Designing a nanobody against a Photobacterium MmcQ-like protein

A phenylalanine on a helix is the most distinctive residue of this site on the MmcQ-like protein from Photobacterium. Its aromatic ring offers a nanobody a nonpolar surface, with acidic side chains on either side along the helix. The structures described here, and every gain, loss or tie, are computational estimates rather than measurements.

Target sequence: MKSTSDLVALIDQHLLSQSGAVIDYPFGPEPTVYKVAGKMFAWIAVREDTPVLTVKAAPADVEFLVGEFPSITPGYHMNKRHWITIRMDGQLQRGMLEQLASASYHLVVSGLSKAQQSALK

Starting nanobody: QVQLVETGGGLVQPGGSLRLSCTASGFDVEDNAMNWVRQAPGKGLEWLSSILPSGNLRLYADSVKGRFTISRDNAKNTLYLQMNSLQPDDTAVYFCAKGNHILRKGGGAYWGQGTQVTVSS

Modelled complex:
């Protein structure tokens, strides 16, 4: 990975590869919000000149992730029991970011109606 | 009392496979974050994989994703690491650990004694 902008582009592609994922810009060019069936599962913004990825996780997993990885903090401007913010500062590699992003997508999808879930297959 | 005992290490040729086991007592693996960490000769601890506390997510370091699989058998109270496509750089002592903050000084994690894995022609 040659630069932070390369990593951001790859994570953007990964988020959009999820079935039914769409981009939204509720407040202009930032944050970039990723939704499935009208529900947010991720967003990307720049904070203190560093891109950050914010995704959903189960509360016990939030506690583990924040405690284990220095680049992960409780969700910025989000419910801190259910969201994490990940600094895309090179400490966590692409694969870890993709795993956490996919987990967020599936967690949000698991809360959708059975009909909505079937439509995404 | 909490105890973790790793087994299954040994000498293998490059490209080979091993399955590590970690038998737990004093707590249920089902209810806890469970982790694999390794320490190569002359190096620090490297986090490899976790089953997160919710039980719904398994995470892997990029260095082992696709080659290593974490799993557990709750009836046997045992954590596993299936290691495939082993290479000399995988040579290390492998530890299982219970809990959070496993790589931070003063963490509350519980550790096994470790099992040696050596990958050599």
């Amino acid at each position: 990975m040659k630069s932070t902008s390369d990593l951001v582009a790859l994570i953007d592609q990964h988020l959009l590869s999820q079935s039914g994922a769409v981009i939204d810009y509720p407040f202009g060019p930032e944050p970039t919000v990723y939704k499935v069936a009208g529900k947010m599962f991720a967003w990307i913004a720049v904070r203190e000149d560093t891109p950050v990825l914010t995704v959903k996780a189960a509360p016990a997993d939030v506690e583990f992730l924040v405690g284990e990885f220095p680049s992960i903090t409780p969700g910025y401007h989000m419910n801190k029991r259910h969201w994490i913010t990940i600094r895309m500062d090179g400490q966590l590699q692409r694969g870890m970011l993709e795993q956490l992003a996919s987990a967020s997508y599936h967690l949000v999808v698991s809360g959708l109606s059975k009909a909505q879930q079937s439509a995404l297959k | 009392q909490v105890q973790l005992v790793e087994t299954g290490g040994g000498l293998v040729q490059p490209g080979g496979s091993l399955r590590l086991s970690c038998t737990a007592s004093g707590f249920d693996v089902e209810d806890n974050a469970m982790n694999w960490v390794r320490q190569a000769p002359g190096k620090g601890l490297e986090w490899l994989s976790s089953i997160l506390p919710s039980g719904n997510l398994r995470l892997y370091a990029d260095s082992v994703k696709g080659r290593f699989t974490i799993s557990r058998d709750n009836a046997k109270n045992t954590l596993y690491l299936q290691m495939n496509s082993l290479q000399p750089d995988d040579t290390a002592v492998y530890f299982c650990a219970k809990g959070n903050h496993i790589l931070r000084k003063g963490g509350g994690a519980y550790w096994g004694q470790g099992t040696q894995v050596t990958v050599s022609s």

Numbering runs sequentially along each chain and follows no antibody scheme. The phenylalanine is target F64, and all three CDRs initially touch it. CDR2 also hydrogen-bonds to target D61, CDR3 meets target E68, and CDR2 and the framework lie against the target helix carrying M96, Q99, L100 and A103. Every replacement is in the binder, and each candidate is built on the best design so far.

1. I102→H changes a CDR3 residue that rests against target E68 and makes a backbone hydrogen bond to it. If it is introduced, the predicted verdict for binding is impairment, so I102 stays. The histidine only grazes E68, and neighboring binder H101 loses its hold on target G67 and E68. The branched, nonpolar isoleucine may help seat this stretch of loop.

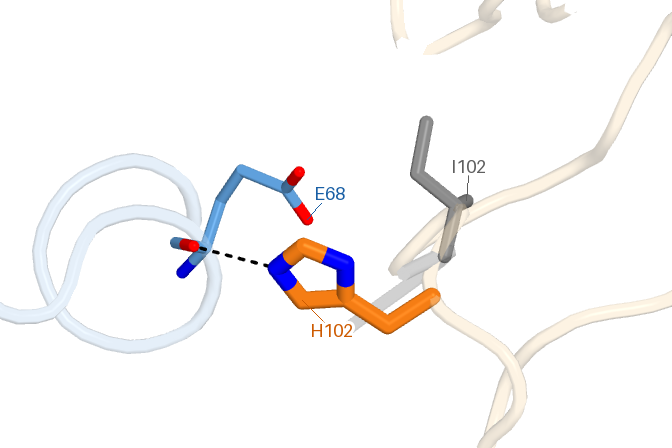
I102→H near target E68, with the old side chain gray, the new one orange and target residues blue. In every panel, a dashed line is a polar contact in that particular model; only those that persist from model to model count as bonds in the text.

2. N100→A trims a CDR3 asparagine that touches target F64. Evaluated for its effect on binding, it gets a neutral computed call and is not kept. Alanine still reaches the ring, which suggests that the amide adds little in this version of the loop.

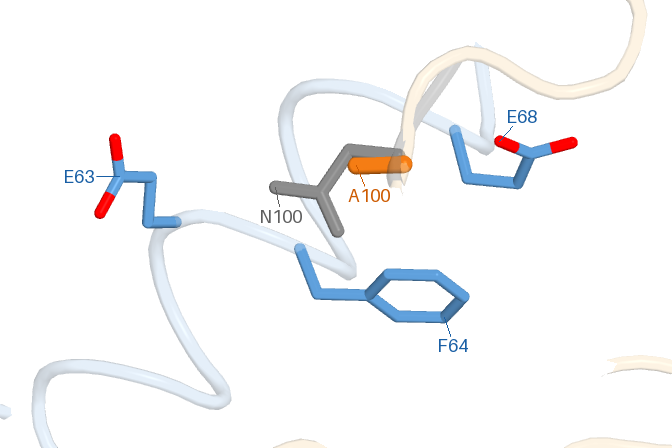
N100→A with target E63, F64 and E68.

3. R58→T replaces a CDR2 arginine that just brushes target Q99. The binder with this replacement is predicted to match the best design so far, and R58 is retained. Threonine makes the same marginal contact, so neither length nor positive charge seems important here.

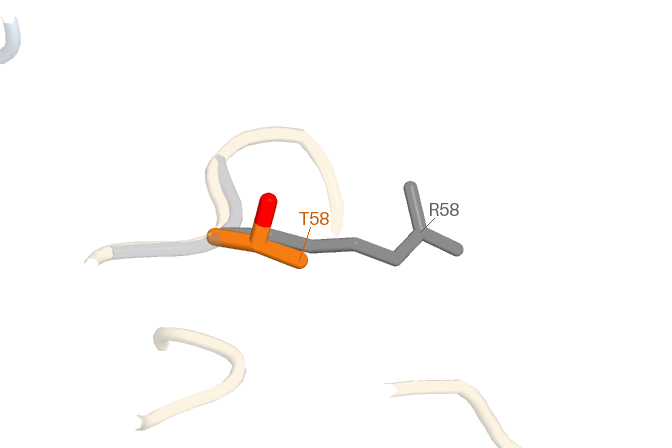
R58→T, with no target residue close enough to draw.

4. N35→S, L52→G and L59→W come together. N35 in CDR1 touches target F64, while in CDR2, L52 covers target D61, F64 and L65, and L59 meets target M96, Q99 and L100. Per the model, the set probably impairs recognition, and it is dropped. Serine and glycine make almost no contact, tryptophan lies against target F64 and M96, and binder W47 and Y60 lose their framework contacts. Lost packing is a plausible cause, though no single replacement can be blamed.

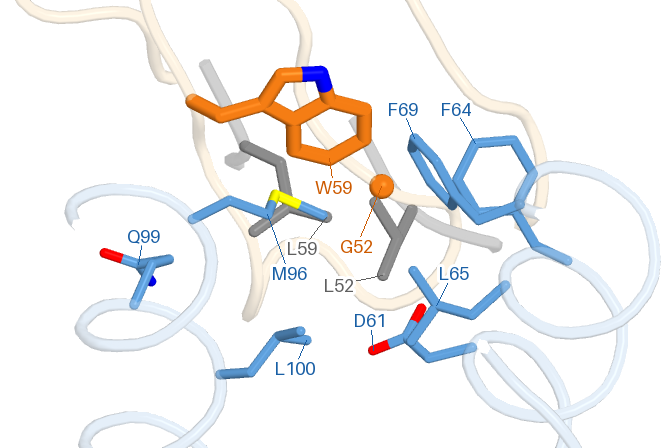
L59→W and L52→G among target D61, F64, L65, M96, Q99 and L100.

5. L52→I swaps the leucine lying over target D61, F64 and L65 for its isomer. If it is introduced, binding is expected to suffer, so leucine stays. Isoleucine misses L65, and binder P53 loses its packing against target A60, D61 and F64. Branching closer to the backbone probably shortens the side chain's reach and disturbs the adjacent proline.

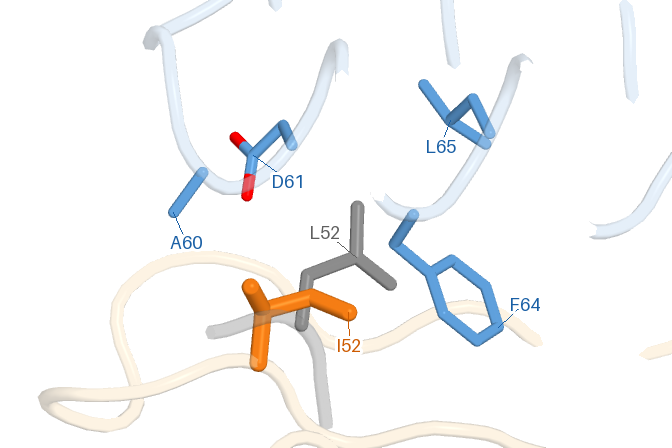
L52→I with target A60, D61, F64 and L65.

6. A33→G, L57→V and L103→F alter one residue in each CDR. Binder A33 touches target F64, L57 rests on target A103, and binder L103 skims target E68. The computed call on binding is strongly favorable, and all three are carried forward. Glycine has little contact with F64, while valine and phenylalanine touch what their predecessors did. Binder N100 now also meets target G67 and E68, and binder D62 gains a backbone hydrogen bond to target Q93, although binder L59 leaves target Q99. Less bulk at 33 and 57 may let the binder settle better, but the contributions cannot be separated.

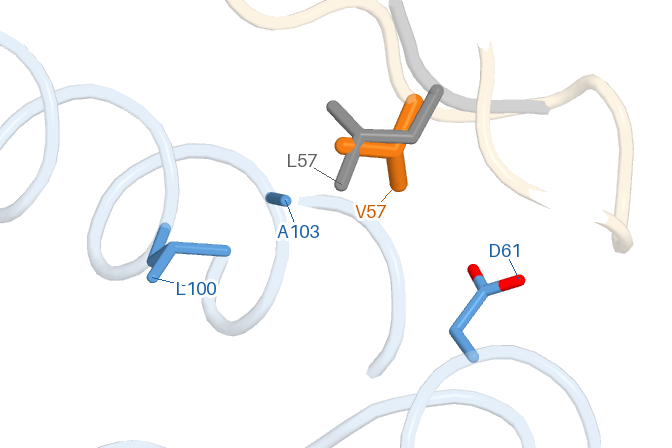
L57→V with target D61, L100 and A103.

7. D31→N removes a charge from a CDR1 residue with no stable target contact. This candidate is predicted to bind about as well as the best design so far and is not adopted. Asparagine does not engage the target either, which likely explains the tie.

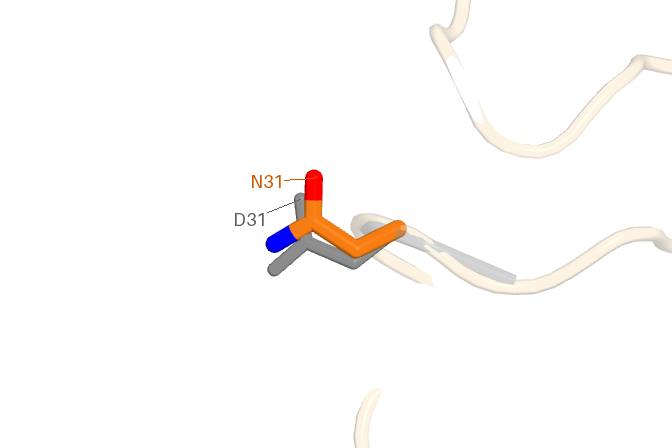
D31→N, with no target residue near enough to show.

8. P53→R replaces the CDR2 proline nestled against target A60, D61 and F64. Per the model, it probably impairs recognition severely, so proline remains. Arginine keeps A60 and makes a backbone hydrogen bond to D61, but no longer packs against D61 or F64. A long, flexible side chain seems a poor substitute for a compact ring that both fits the helix and restrains the loop.

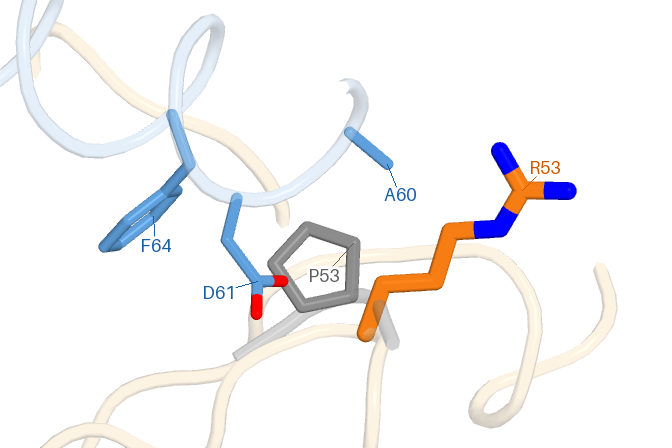
P53→R with target A60, D61 and F64.

9. H101→Q changes a CDR3 histidine that lies against target G67, hydrogen-bonds to that residue's backbone, and bonds through its own backbone to target E68. If it is introduced, the predicted verdict is improvement, and Q101 joins the best design so far. Glutamine retains only the backbone bond to E68, so the contacts do not explain the gain.

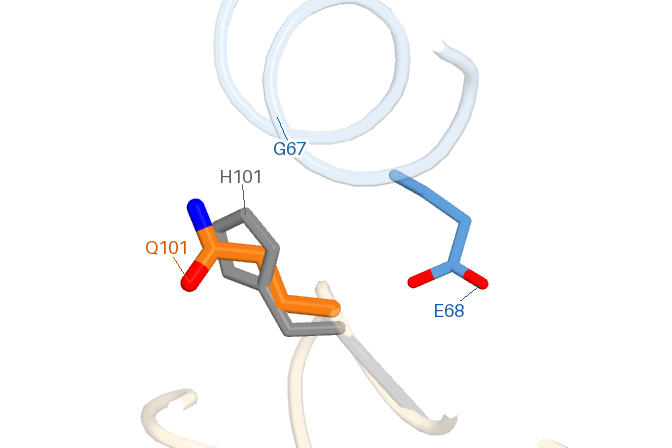
H101→Q with target G67 and E68.

10. S54→V replaces a CDR2 serine that hydrogen-bonds to target D61 through both its backbone and its hydroxyl. The modelled effect on binding is unfavorable, and serine is kept. Valine preserves the backbone bond and touches target A58 and D61, but has no hydroxyl to offer. The carboxylate is probably better served by a hydrogen-bond donor than by nonpolar cover.

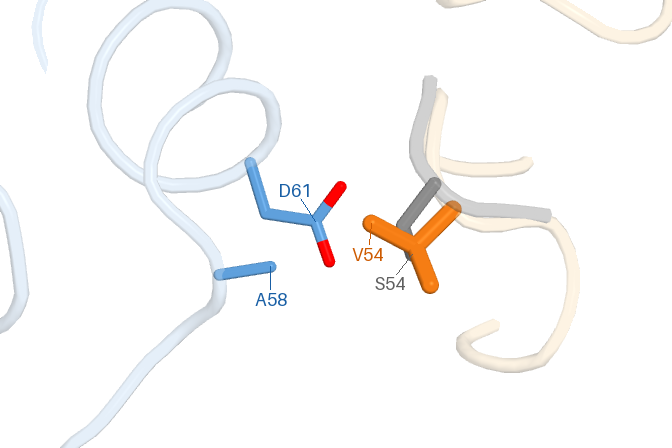
S54→V with target A58 and D61.

11. N35→F, S50→I and P53→H enlarge three residues around target F64. N35 by now only grazes it, S50 sits against it, and P53 touches it along with target A60 and D61. This binder is predicted to fall far short of the best design so far and is set aside. Phenylalanine reaches target F64 and E68, and isoleucine target F64 and F69, yet both H53 and binder N100 lose contact with F64. Crowding may contribute, though losing the proline could be enough, as candidate 8 suggests.

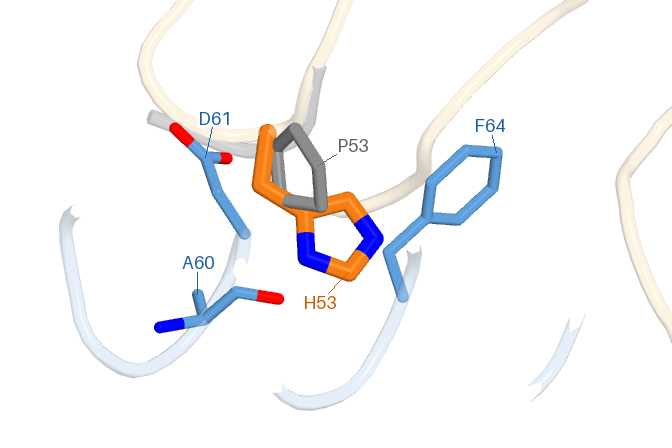
P53→H with target A60, D61 and F64.

12. N100→A, I102→L and K105→L all fall in CDR3. N100 now hydrogen-bonds to the backbone of target F64 and touches F64, G67 and E68, I102 holds target E68, and K105 has no lasting contact. Per the model, the trio probably weakens recognition, so it is not kept. Alanine and L102 only skim E68 and L105 stays clear, while binder F103 picks up target F69 and P70. N100→A is neutral in candidate 2, but the asparagine has more to lose here, so either it or I102 could account for the decline.

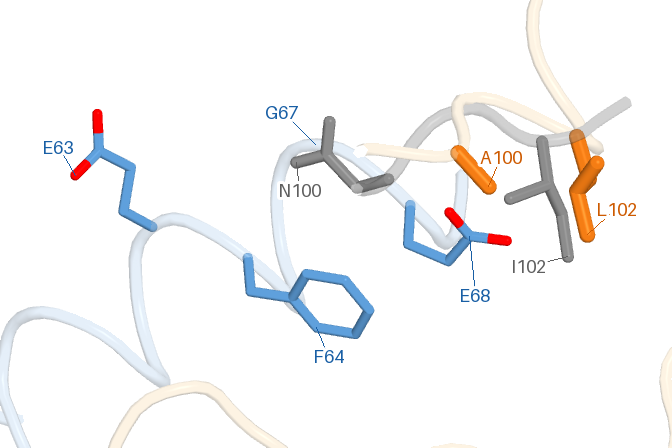
N100→A and I102→L with target E63, F64, G67 and E68.

13. S54→G, V57→L and N100→D change the serine bonded to target D61, the valine on target A103 and the asparagine spanning target F64, G67 and E68. If they are introduced, the expected verdict is a large impairment, and none goes forward. Leucine still meets A103, but glycine and aspartate make only backbone bonds, to D61 and E68 respectively. The likely costs are two lost side-chain donors and a negative charge beside E68, in unknown proportions.

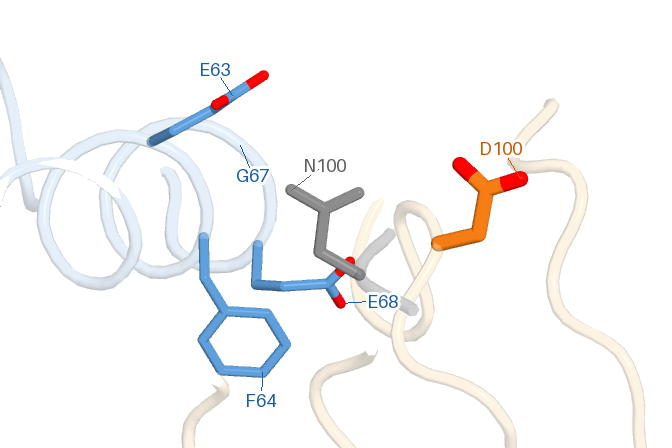
N100→D with target E63, F64, G67 and E68.

14. L52→N puts a polar residue of similar size in place of the leucine on target D61, F64 and L65. The computed call on binding is strongly unfavorable, and leucine stays. The complex cannot be modelled reliably, so the new contacts are unknown. An amide presumably suits the nonpolar F64 and L65 surface poorly.

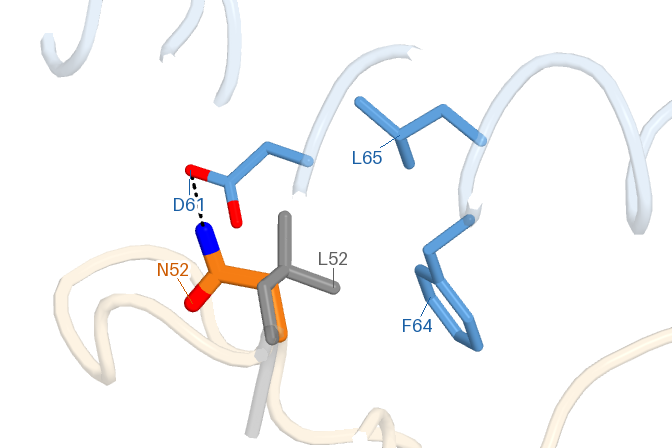
L52→N with target D61, F64 and L65.

15. L52→F puts an aromatic ring in place of that same leucine over target D61, F64 and L65. The candidate is predicted to underperform the best design so far by a wide margin and is discarded. Phenylalanine keeps these contacts and adds target L100, but binder N100 loses its hydrogen bond to the backbone of target F64. The larger ring may shift the fit, so extra contact need not help.

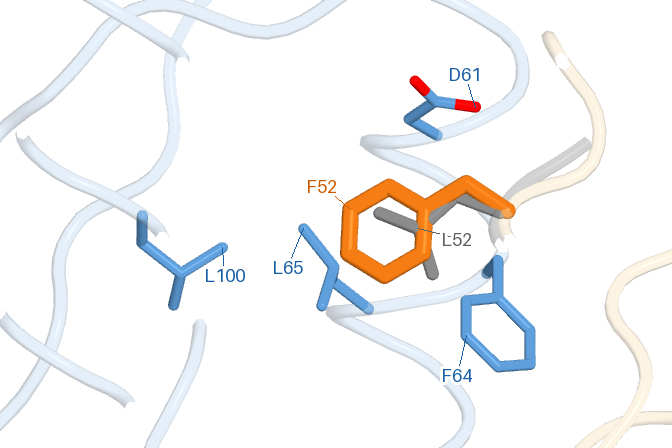
L52→F with target D61, F64, L65 and L100.

16. V57→Y replaces the CDR2 valine resting on target A103. Per the model, it probably harms recognition greatly, so valine is retained. Tyrosine still touches A103 and even hydrogen-bonds to its backbone. These contacts do not account for the loss, though the ring may be too bulky for the spot.

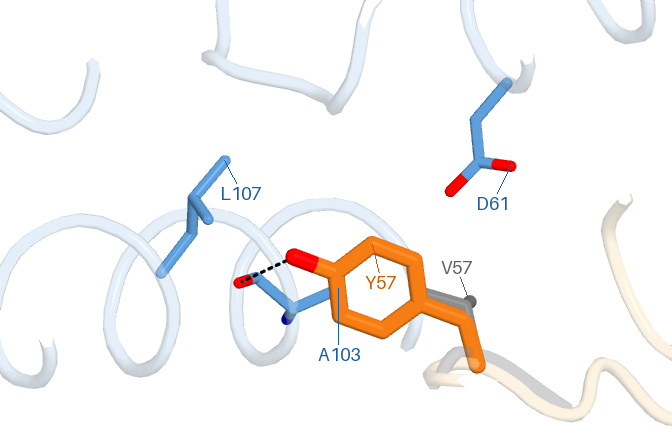
V57→Y with target D61, A103 and L107.

17. V57→L, N100→I and Q101→H change the valine on target A103, the asparagine on target F64, G67 and E68, and the glutamine whose backbone bonds to E68. With these introduced, predicted binding drops sharply, and the set is left behind. Leucine keeps A103 and isoleucine engages only E68, while histidine and binder I102 both lack the earlier backbone bonds to E68. CDR3 appears to slip, but the set also undoes two adopted replacements, so the cause is not isolated.

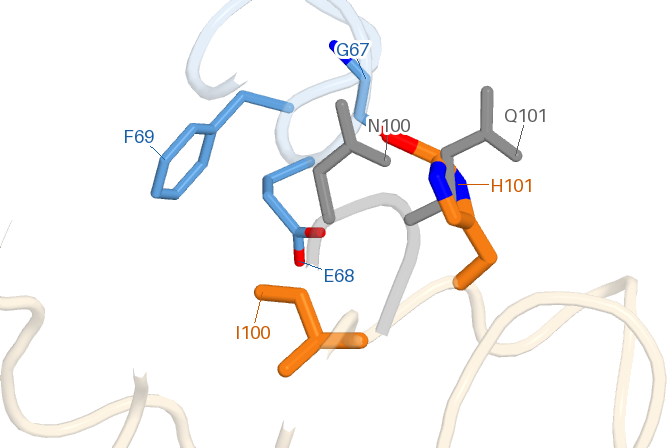
N100→I and Q101→H with target G67, E68 and F69, the old binder laid onto the new pose.

18. P53→N, N100→Y and Q101→K replace the proline on target A60, D61 and F64, the asparagine on target F64, G67 and E68, and the glutamine bonded to E68. The computed call is strongly unfavorable, and the best design so far stands. N53 comes off F64. Tyrosine touches target E63, F64 and G67 without bonding to the F64 backbone, and lysine meets G67 and keeps the backbone bond to E68. Losing the proline's fit and the amide's hydrogen bond may both contribute.

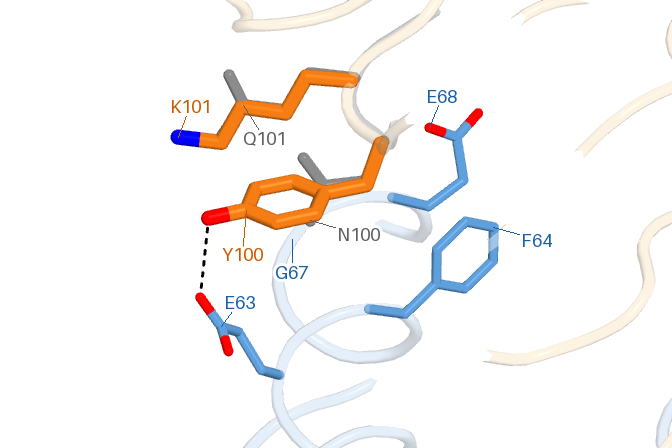
N100→Y and Q101→K with target E63, F64, G67 and E68.

The overall best is candidate 9, carrying A33→G, L57→V, H101→Q and L103→F. It is predicted to bind far better than the starting nanobody, and its interface is modelled with confidence.

Final sequence: QVQLVETGGGLVQPGGSLRLSCTASGFDVEDNGMNWVRQAPGKGLEWLSSILPSGNVRLYADSVKGRFTISRDNAKNTLYLQMNSLQPDDTAVYFCAKGNQIFRKGGGAYWGQGTQVTVSS

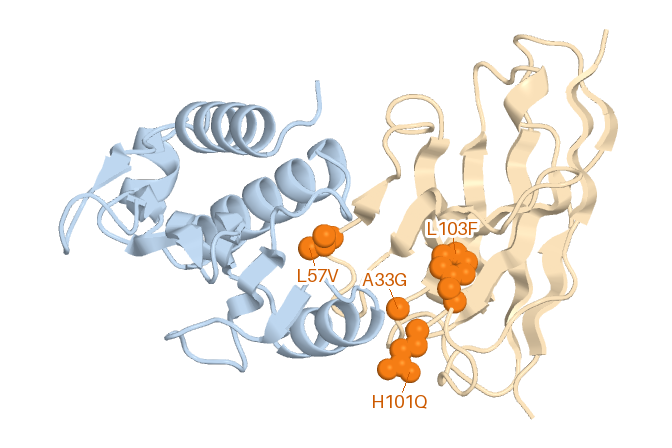
The whole final complex, with the target pale blue, the binder pale orange and side chains that differ from the start as orange spheres.

The predictions favor a close, compact fit around target F64. In CDR2, that means leucine at binder 52, proline at 53, and serine at 54 to hydrogen-bond with target D61. In CDR3, they favor asparagine at 100, which bonds to the F64 backbone in the final design, followed by Q101 and I102, whose backbones engage target E68. Valine is the favored choice at 57, although its gain over leucine cannot be separated from binder G33 and F103. Binder S50 adds contact with F64, and binder W47, L59, Y60, D62 and K65 cover the target stretch from Q93 to L100, but none of these is tested alone. Binder positions 31 and 58 tolerate the replacements tried.

The predictions argue against a polar, aromatic or differently branched residue at 52, loss of the proline at 53 or the hydroxyl at 54, tyrosine at 57 and histidine at 102. Bulkier side chains often add contacts here while predicted binding falls, so the favored binder keeps its CDR2 packing compact and its hydrogen bonds to target D61, F64 and E68 intact.